# Mutating a minibinder against a bacterial SIS domain-containing protein

Target, a bacterial SIS domain-containing protein: MEAIRAYLDEVSRLVAELPAERIERIVERLIAAYDDGKQLLLLGNGGSASTASHLMNDFQKCIYLTGGKPFRALALTDSVSLLTAWANDTAYENVFAEQVRTWAARGDILIAISGSGNSPNVLQAVRTARECGAWTLGLTGFQGGKLKALVDECLVVPCDNMQRIEDVHMVIGHLLFWRMMGRLDERKSGTGA

Starting binder, 63 residues: SSPPDEPELKELYAELARLRKEVDAAYDELIKAGGKNEDELKAKINRIYEKIRKVLARIKALQ

The two are predicted to dock like this:
Amino acid sequence: MEAIRAYLDEVSRLVAELPAERIERIVERLIAAYDDGKQLLLLGNGGSASTASHLMNDFQKCIYLTGGKPFRALALTDSVSLLTAWANDTAYENVFAEQVRTWAARGDILIAISGSGNSPNVLQAVRTARECGAWTLGLTGFQGGKLKALVDECLVVPCDNMQRIEDVHMVIGHLLFWRMMGRLDERKSGTGA
Amino acid sequence: SSPPDEPELKELYAELARLRKEVDAAYDELIKAGGKNEDELKAKINRIYEKIRKVLARIKALQ
Repeated sequence: MEAIRAYLDEVSRLVAELPAERIERIVERLIAAYDDGKQLLLLGNGGSASTASHLMNDFQKCIYLTGGKPFRALALTDSVSLLTAWANDTAYENVFAEQVRTWAARGDILIAISGSGNSPNVLQAVRTARECGAWTLGLTGFQGGKLKALVDECLVVPCDNMQRIEDVHMVIGHLLFWRMMGRLDERKSGTGA
Repeated sequence: SSPPDEPELKELYAELARLRKEVDAAYDELIKAGGKNEDELKAKINRIYEKIRKVLARIKALQ
């Protein structure tokens, strides 16, 4: 009972401390990229791969239903054949970077999800995305890792427990999606807007 | 595959390697600064990426 309450209290504190103004600025970037027909690329390892796939669904389908045109959202975590091919033919650190090289262009957005912020395949993907001209967002934990320095913007969950970090990453992802959807919906219903 | 393009491509790949090392050094500087001069260091990094993108565009055009 005490351990469960401590877990819940920590997650609640972490979400309450999320930087609302920075999140709104990220939403503005997402809307601008959407309006310009740019891509949203997402990636991560393990549980963060599942988060990337989940958010791809939310951004691709629900933004279309709200905004009237598709958001070109793609999780680079979902093709097992591509992941194994790049790992086998080059190195595991390249499994996302090579997909970024294929898809990313100037004005696209990459969301890189890594609790530690130090996974080599995530770091390499961000380097490649920057070379392609994409804007990069990192979702990390701990103190941000090397990823914090590499990305254009980084939301650090200041926590050393991977499960709580991943819980908050999902909250951030839903919050970005929900706010984007809300702002697009307001434009659709507003007169003279 | 043309001989007029091969020396230029070789020079462009050499420049790309140099710029990638330059951006890595700038990242190390940003990390070591611990928040000091962050905007200036990020602007420096962005300028290096602009140069990298130009070199990559030229390489693509020659292939």

The site lay around a helical stretch of the target carrying Arg127, Arg130 and Glu131, and a neighboring segment running from Gly145 to Asp152. The binder faced it with two helices. All mutations were made in the binder, and every residue numbered above 100 belongs to the target. The structures and binding outcomes described here were computationally predicted, not measured.

## Trial 1: Tyr49Trp

Tyr49, on the binder's second helix, rested against the target's Arg130 and Glu131. With tryptophan there, the design was predicted to bind far worse than the start. No reliable bound structure emerged, perhaps because the larger double ring did not fit the space.

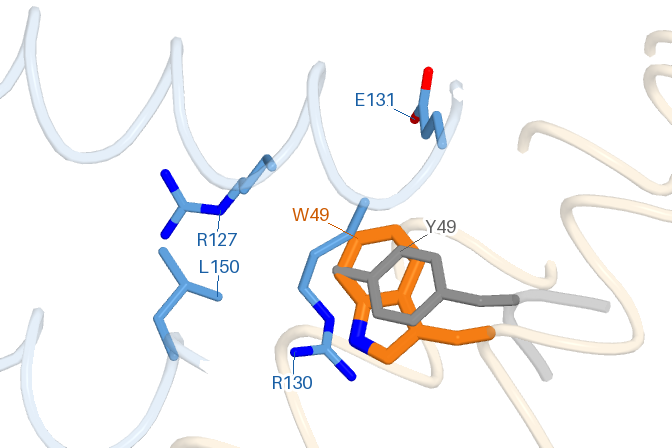
Tyr49Trp near Arg127, Arg130, Glu131 and Leu150, with the old side chain in gray, the new one in orange and target residues in blue. Here and below, any dashes link polar atoms that lie close in one sampled model; a bond that most other predictions lack is treated as absent in the text.

## Trial 2: Ser2Asp

Ser2 sat in the binder's N-terminal loop and had no lasting contact with the target. Predicted affinity was essentially unchanged by the mutation. Aspartate also stayed clear of the target, so its charge probably had little to act on.

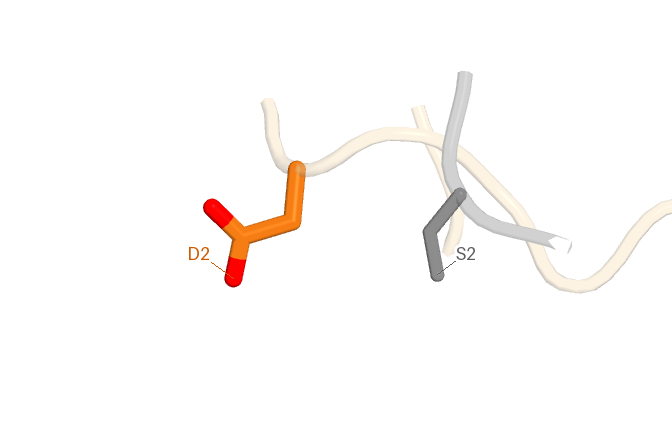
Ser2Asp, with the old binder overlaid on the new pose and no target residue near enough to draw.

## Trial 3: Ile45His

Ile45, on the second helix, only grazed the target's Arg130. The histidine variant underperformed severely in silico and could not be placed with confidence. A polar ring may suit this spot less than an aliphatic side chain, although so faint a contact hardly explains the size of the loss.

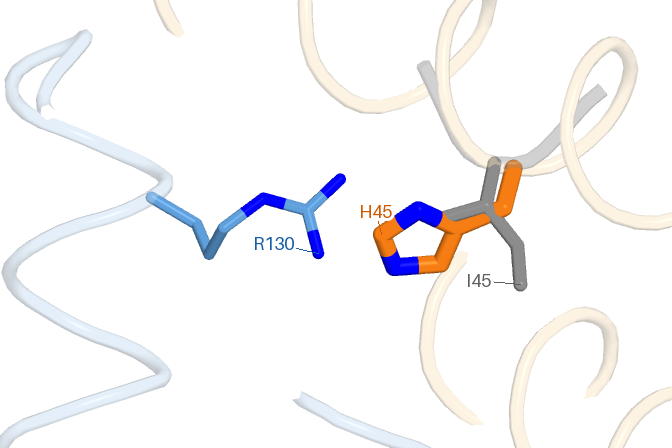
Ile45His near target Arg130, with the variant overlaid on the earlier pose.

## Trial 4: Asp24Arg and Leu56Met

Asp24, on the first helix, lay just within reach of the target's Arg127, and Leu56, on the second, brushed Glu131. Together the mutations were predicted to be highly damaging, and no dependable complex was obtained. Repulsion between the new arginine and Arg127 is a plausible cause, but neither change was tested alone.

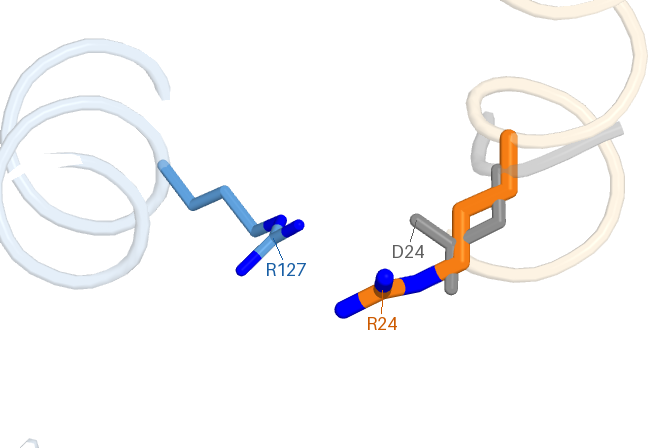
Asp24Arg beside target Arg127.

## Trial 5: Arg20Lys and Leu30Met

Both positions were on the first helix. Arg20 formed a salt bridge with the target's Glu131 while lying near the like-charged Arg101, and Leu30 leaned on Ala149. Predicted affinity fell sharply, and the binding mode became uncertain. Lysine may have reproduced arginine's bridge poorly, or methionine may have fitted badly at Ala149.

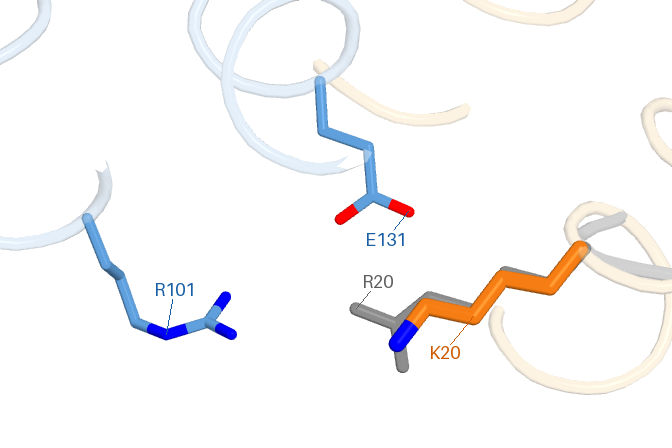
Arg20Lys with target Arg101 and Glu131, the variant overlaid on the earlier pose.

## Trial 6: Ile45Lys and Asn46His

Ile45 had only marginal contact with the target's Arg130, while its neighbor Asn46 hydrogen-bonded to that residue. This variant was predicted to bind much worse, with no trustworthy placement on the target. A positive charge near Arg130 or the loss of the asparagine's bond could each have contributed.

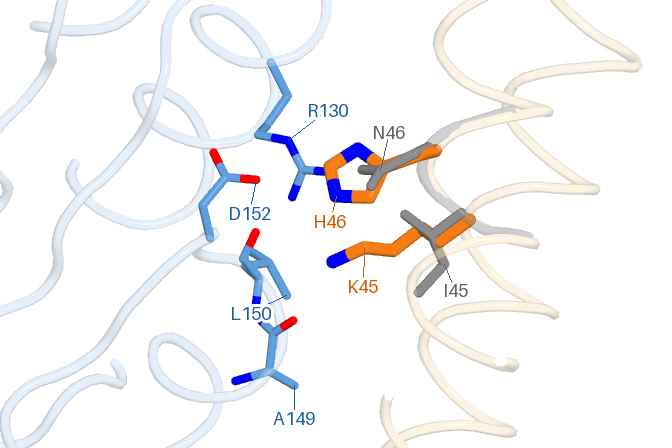
Ile45Lys and Asn46His overlaid on the earlier pose, near target Arg130, Ala149, Leu150 and Asp152.

## Trial 7: Asp24Glu

Asp24 scarcely reached the target's Arg127. The glutamate variant outperformed the start in silico and became the best design so far. Glu24 lay against Arg127 and formed a salt bridge with it, suggesting that the extra methylene brought the carboxylate within easier reach.

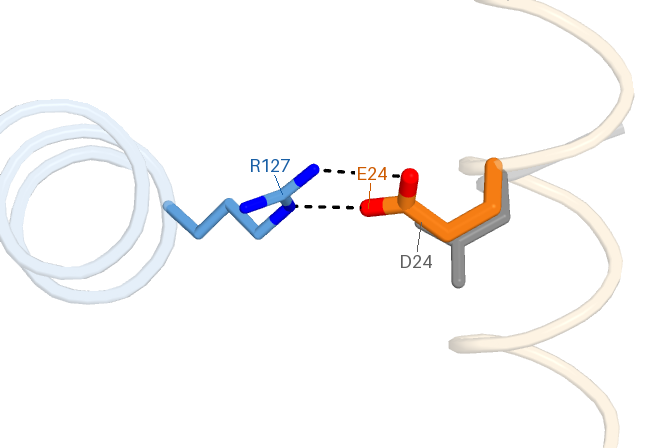
Asp24Glu beside target Arg127.

## Trial 8: Tyr49Gln

Tyr49 again lay across the target's Arg130 and Glu131. Glutamine was predicted to be very damaging relative to the best design so far, and it gave no credible complex. With tryptophan also disfavored, the site appeared to need something close to tyrosine's size and flat shape.

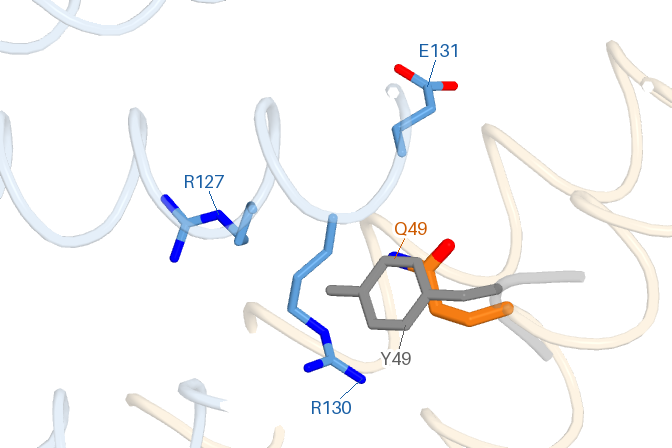
Tyr49Gln with target Arg127, Arg130 and Glu131.

## Trial 9: Asn46Asp

Asn46 was hydrogen-bonded to the target's Arg130. Aspartate was predicted to be tolerated but brought no clear gain, so it was not kept. It formed a salt bridge with Arg130 while also sitting close to the negative Asp152, and the two effects may have cancelled.

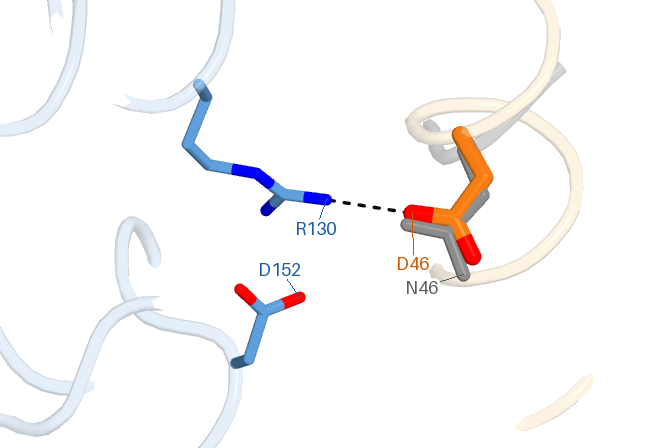
Asn46Asp with target Arg130 and Asp152.

## Trial 10: Lys42Glu

Lys42, on the second helix, made glancing contact with the target's Asp152. Reversing its charge caused a large fall in predicted affinity. Glu42 held no stable contact with the target, probably because an attraction to Asp152 had become a repulsion.

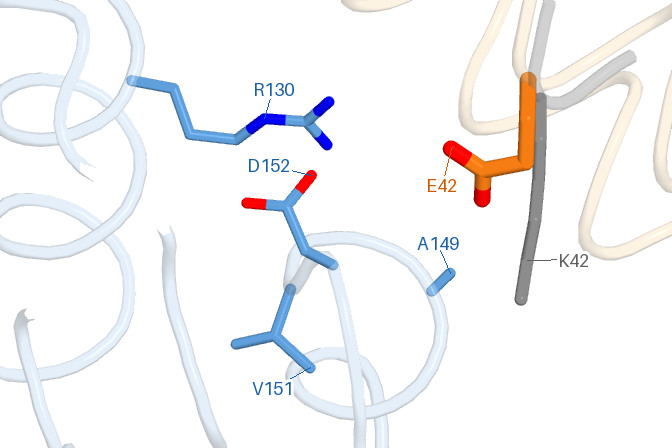
Lys42Glu near target Arg130, Ala149, Val151 and Asp152.

## Trial 11: Tyr27Val

Tyr27, on the first helix, rested on the target's Ala149 and Leu150 and hydrogen-bonded to the Leu150 backbone. Valine was predicted to be advantageous and joined Glu24 in the best design so far. Although the hydrogen bond was gone, Val27 nestled against Lys146 as well as Ala149 and Leu150, and the binder's Asp28 gained a salt bridge with Lys146. The smaller hydrophobic side chain may have let the helix settle closer.

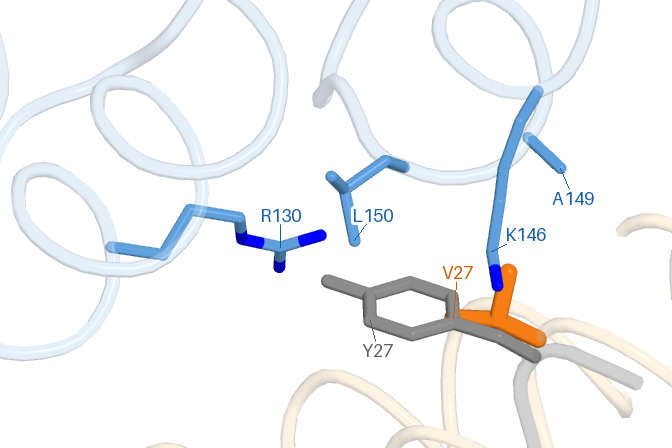
Tyr27Val with target Arg130, Lys146, Ala149 and Leu150.

## Trial 12: Ile31Met and Leu56His

Ile31, on the first helix, touched the target's Lys146 and Ala149, and Leu56 lay against Glu131. The variant performed about as well in silico as the best design so far and was not adopted. Met31 kept the same partners and His56 hydrogen-bonded to Glu131, so the new residues seem to have offered comparable interactions.

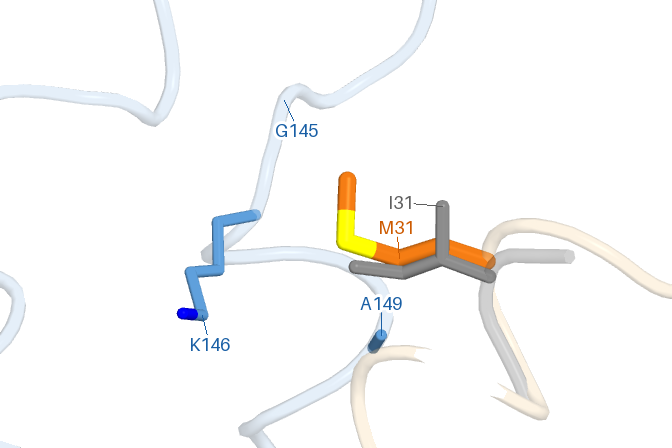
Ile31Met near target Gly145, Lys146 and Ala149.

## Trial 13: Val27Ser and Asn46Tyr

Val27 sat against the target's Lys146, Ala149 and Leu150, and Asn46 held its hydrogen bond to Arg130. Much worse binding was predicted for this pair. Ser27 and Tyr46 only skimmed the target, Glu24 no longer lay against Arg127, and both Glu24 and Asp28 lost their salt bridges to Lys146. Reduced hydrophobic contact at position 27, the missing bond at 46, or both may have loosened the interface.

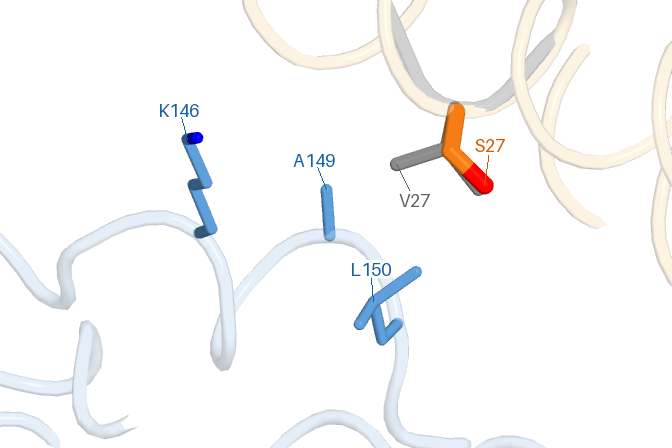
Val27Ser with target Lys146, Ala149 and Leu150.

## Trial 14: Ile52Met

Ile52, on the second helix, pressed against the target's Glu131. The methionine variant underperformed in silico. Met52 touched the same residue, so the contacts did not explain the loss, though a more flexible side chain may cost more to hold in place.

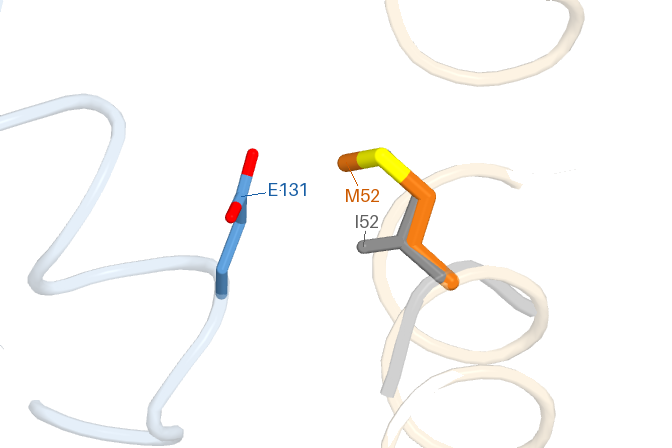
Ile52Met beside target Glu131.

## Trial 15: Leu30Ala and Ile31Val

Leu30 contacted the target's Ala149, and Ile31 contacted both Lys146 and Ala149. Predicted affinity rose, and both mutations were carried into the best design so far.

Ala30 now hardly met Ala149, and Val31 rested on Lys146 alone. Elsewhere, the binder's Glu38 gained a salt bridge with Lys148, Lys42 hydrogen-bonded to the backbone of Lys148 and Val151, and Arg20 moved clear of Arg101. Glu24 lost its bridge to Lys146, and the binder's Arg53 lost contact with Gly133. Trimming the side chains may have allowed a favorable shift in position, but neither mutation could be credited alone.

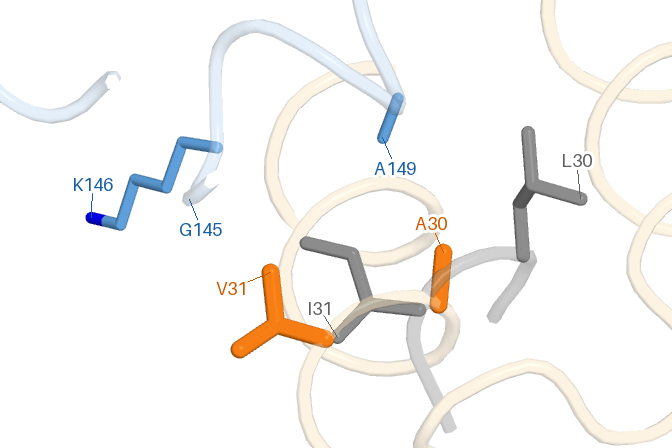
Leu30Ala and Ile31Val near target Gly145, Lys146 and Ala149.

## Trial 16: Glu24Asp and Ile45Asp

Glu24 lay along the target's Arg127 and formed a salt bridge with it, while Ile45 by now rested on Ala149. The combination was predicted to be severely damaging. Asp24 still bridged to Arg127 and Asp45 bridged to Arg130. However, the links from Asp28 to Lys146 and from Glu38 and Lys42 to Lys148 disappeared, and Arg20 returned close to Arg101. Trading hydrophobic contact at position 45 for a charge may have displaced the binder.

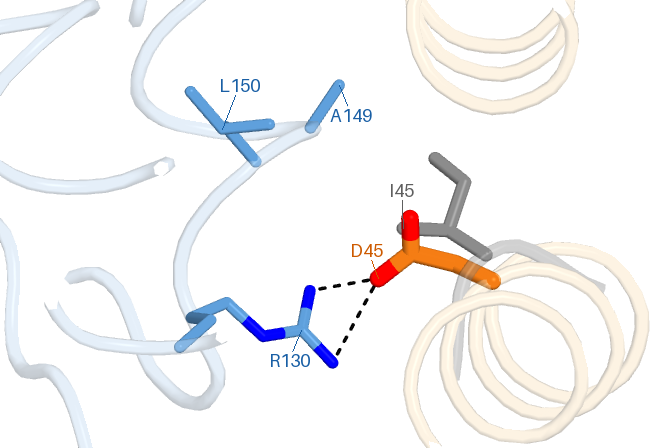
Ile45Asp with target Arg130, Ala149 and Leu150.

## Trial 17: Glu24Asp

Here only Glu24, the partner of the target's Arg127, was changed. Predicted affinity stayed about level, and glutamate was retained. Asp24 kept the salt bridge, which pointed to Ile45Asp as the main cause of the loss in trial 16. Glutamate's advantage in trial 7 apparently depended on context, since the shorter acid could now reach Arg127 too.

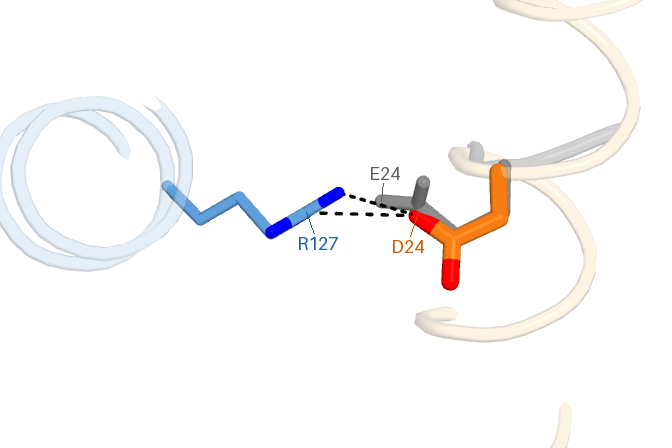
Glu24Asp beside target Arg127.

## Trial 18: Leu56Ile

Leu56 lay against the target's Glu131. Isoleucine was predicted to be tolerated without improving the design, and leucine stayed. Ile56 made the same contact, suggesting that branching mattered little here.

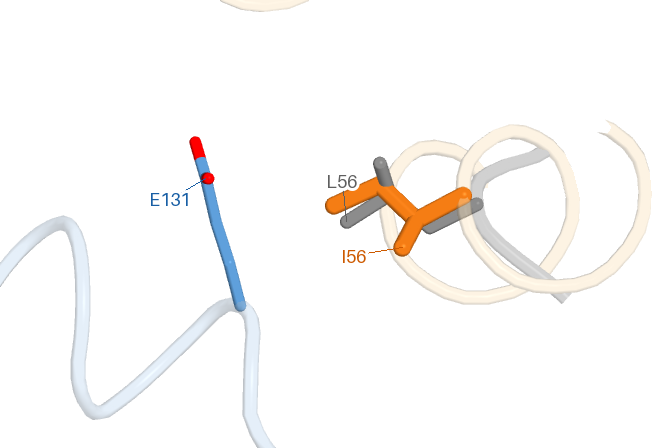
Leu56Ile beside target Glu131.

## The final design and what the target wants

The overall best design came from trial 15 and carried Asp24Glu, Tyr27Val, Leu30Ala and Ile31Val. It was predicted to bind far better than the start, with a confidently modelled interface.

Final sequence: SSPPDEPELKELYAELARLRKEVEAAVDEAVKAGGKNEDELKAKINRIYEKIRKVLARIKALQ

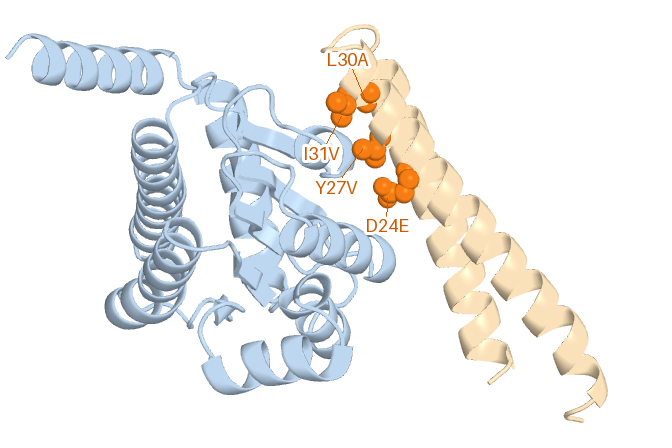
The final complex, with the target in pale blue, the binder in pale orange and side chains that differ from the start as orange spheres.

On the binder's first helix, the predictions favor compact hydrophobic residues facing the target's Lys146, Ala149 and Leu150: valine at 27, with alanine at 30 and valine at 31 as a pair. Around them, the modelled interface matches opposite charges, with an acid at 24 for Arg127, Asp28 for Lys146 and Arg20 for Glu131.

On the second helix, they favor keeping Tyr49 against Arg130, Glu131 and Leu150, Ile52 against Glu131, and Ile45 against Ala149. Lysine suits position 42, where it bonds to the target's backbone near Asp152, and asparagine or aspartate at 46 can engage Arg130. Glu38 pairs with Lys148 and Arg53 bonds to the Arg130 backbone, though neither was varied. Positions 2 and 56 appear more permissive.

The predictions argue against tryptophan or glutamine at 49, polar or charged residues at 45, an acid at 42 and methionine at 52. Arginine at 24, lysine at 20, serine at 27, methionine at 30 or 56, and aromatic rings at 46 are also suspect, but were tried only in pairs. A new salt bridge did not guarantee a predicted gain, and the favored mutations were those that also seemed to let the binder fit the surface more closely.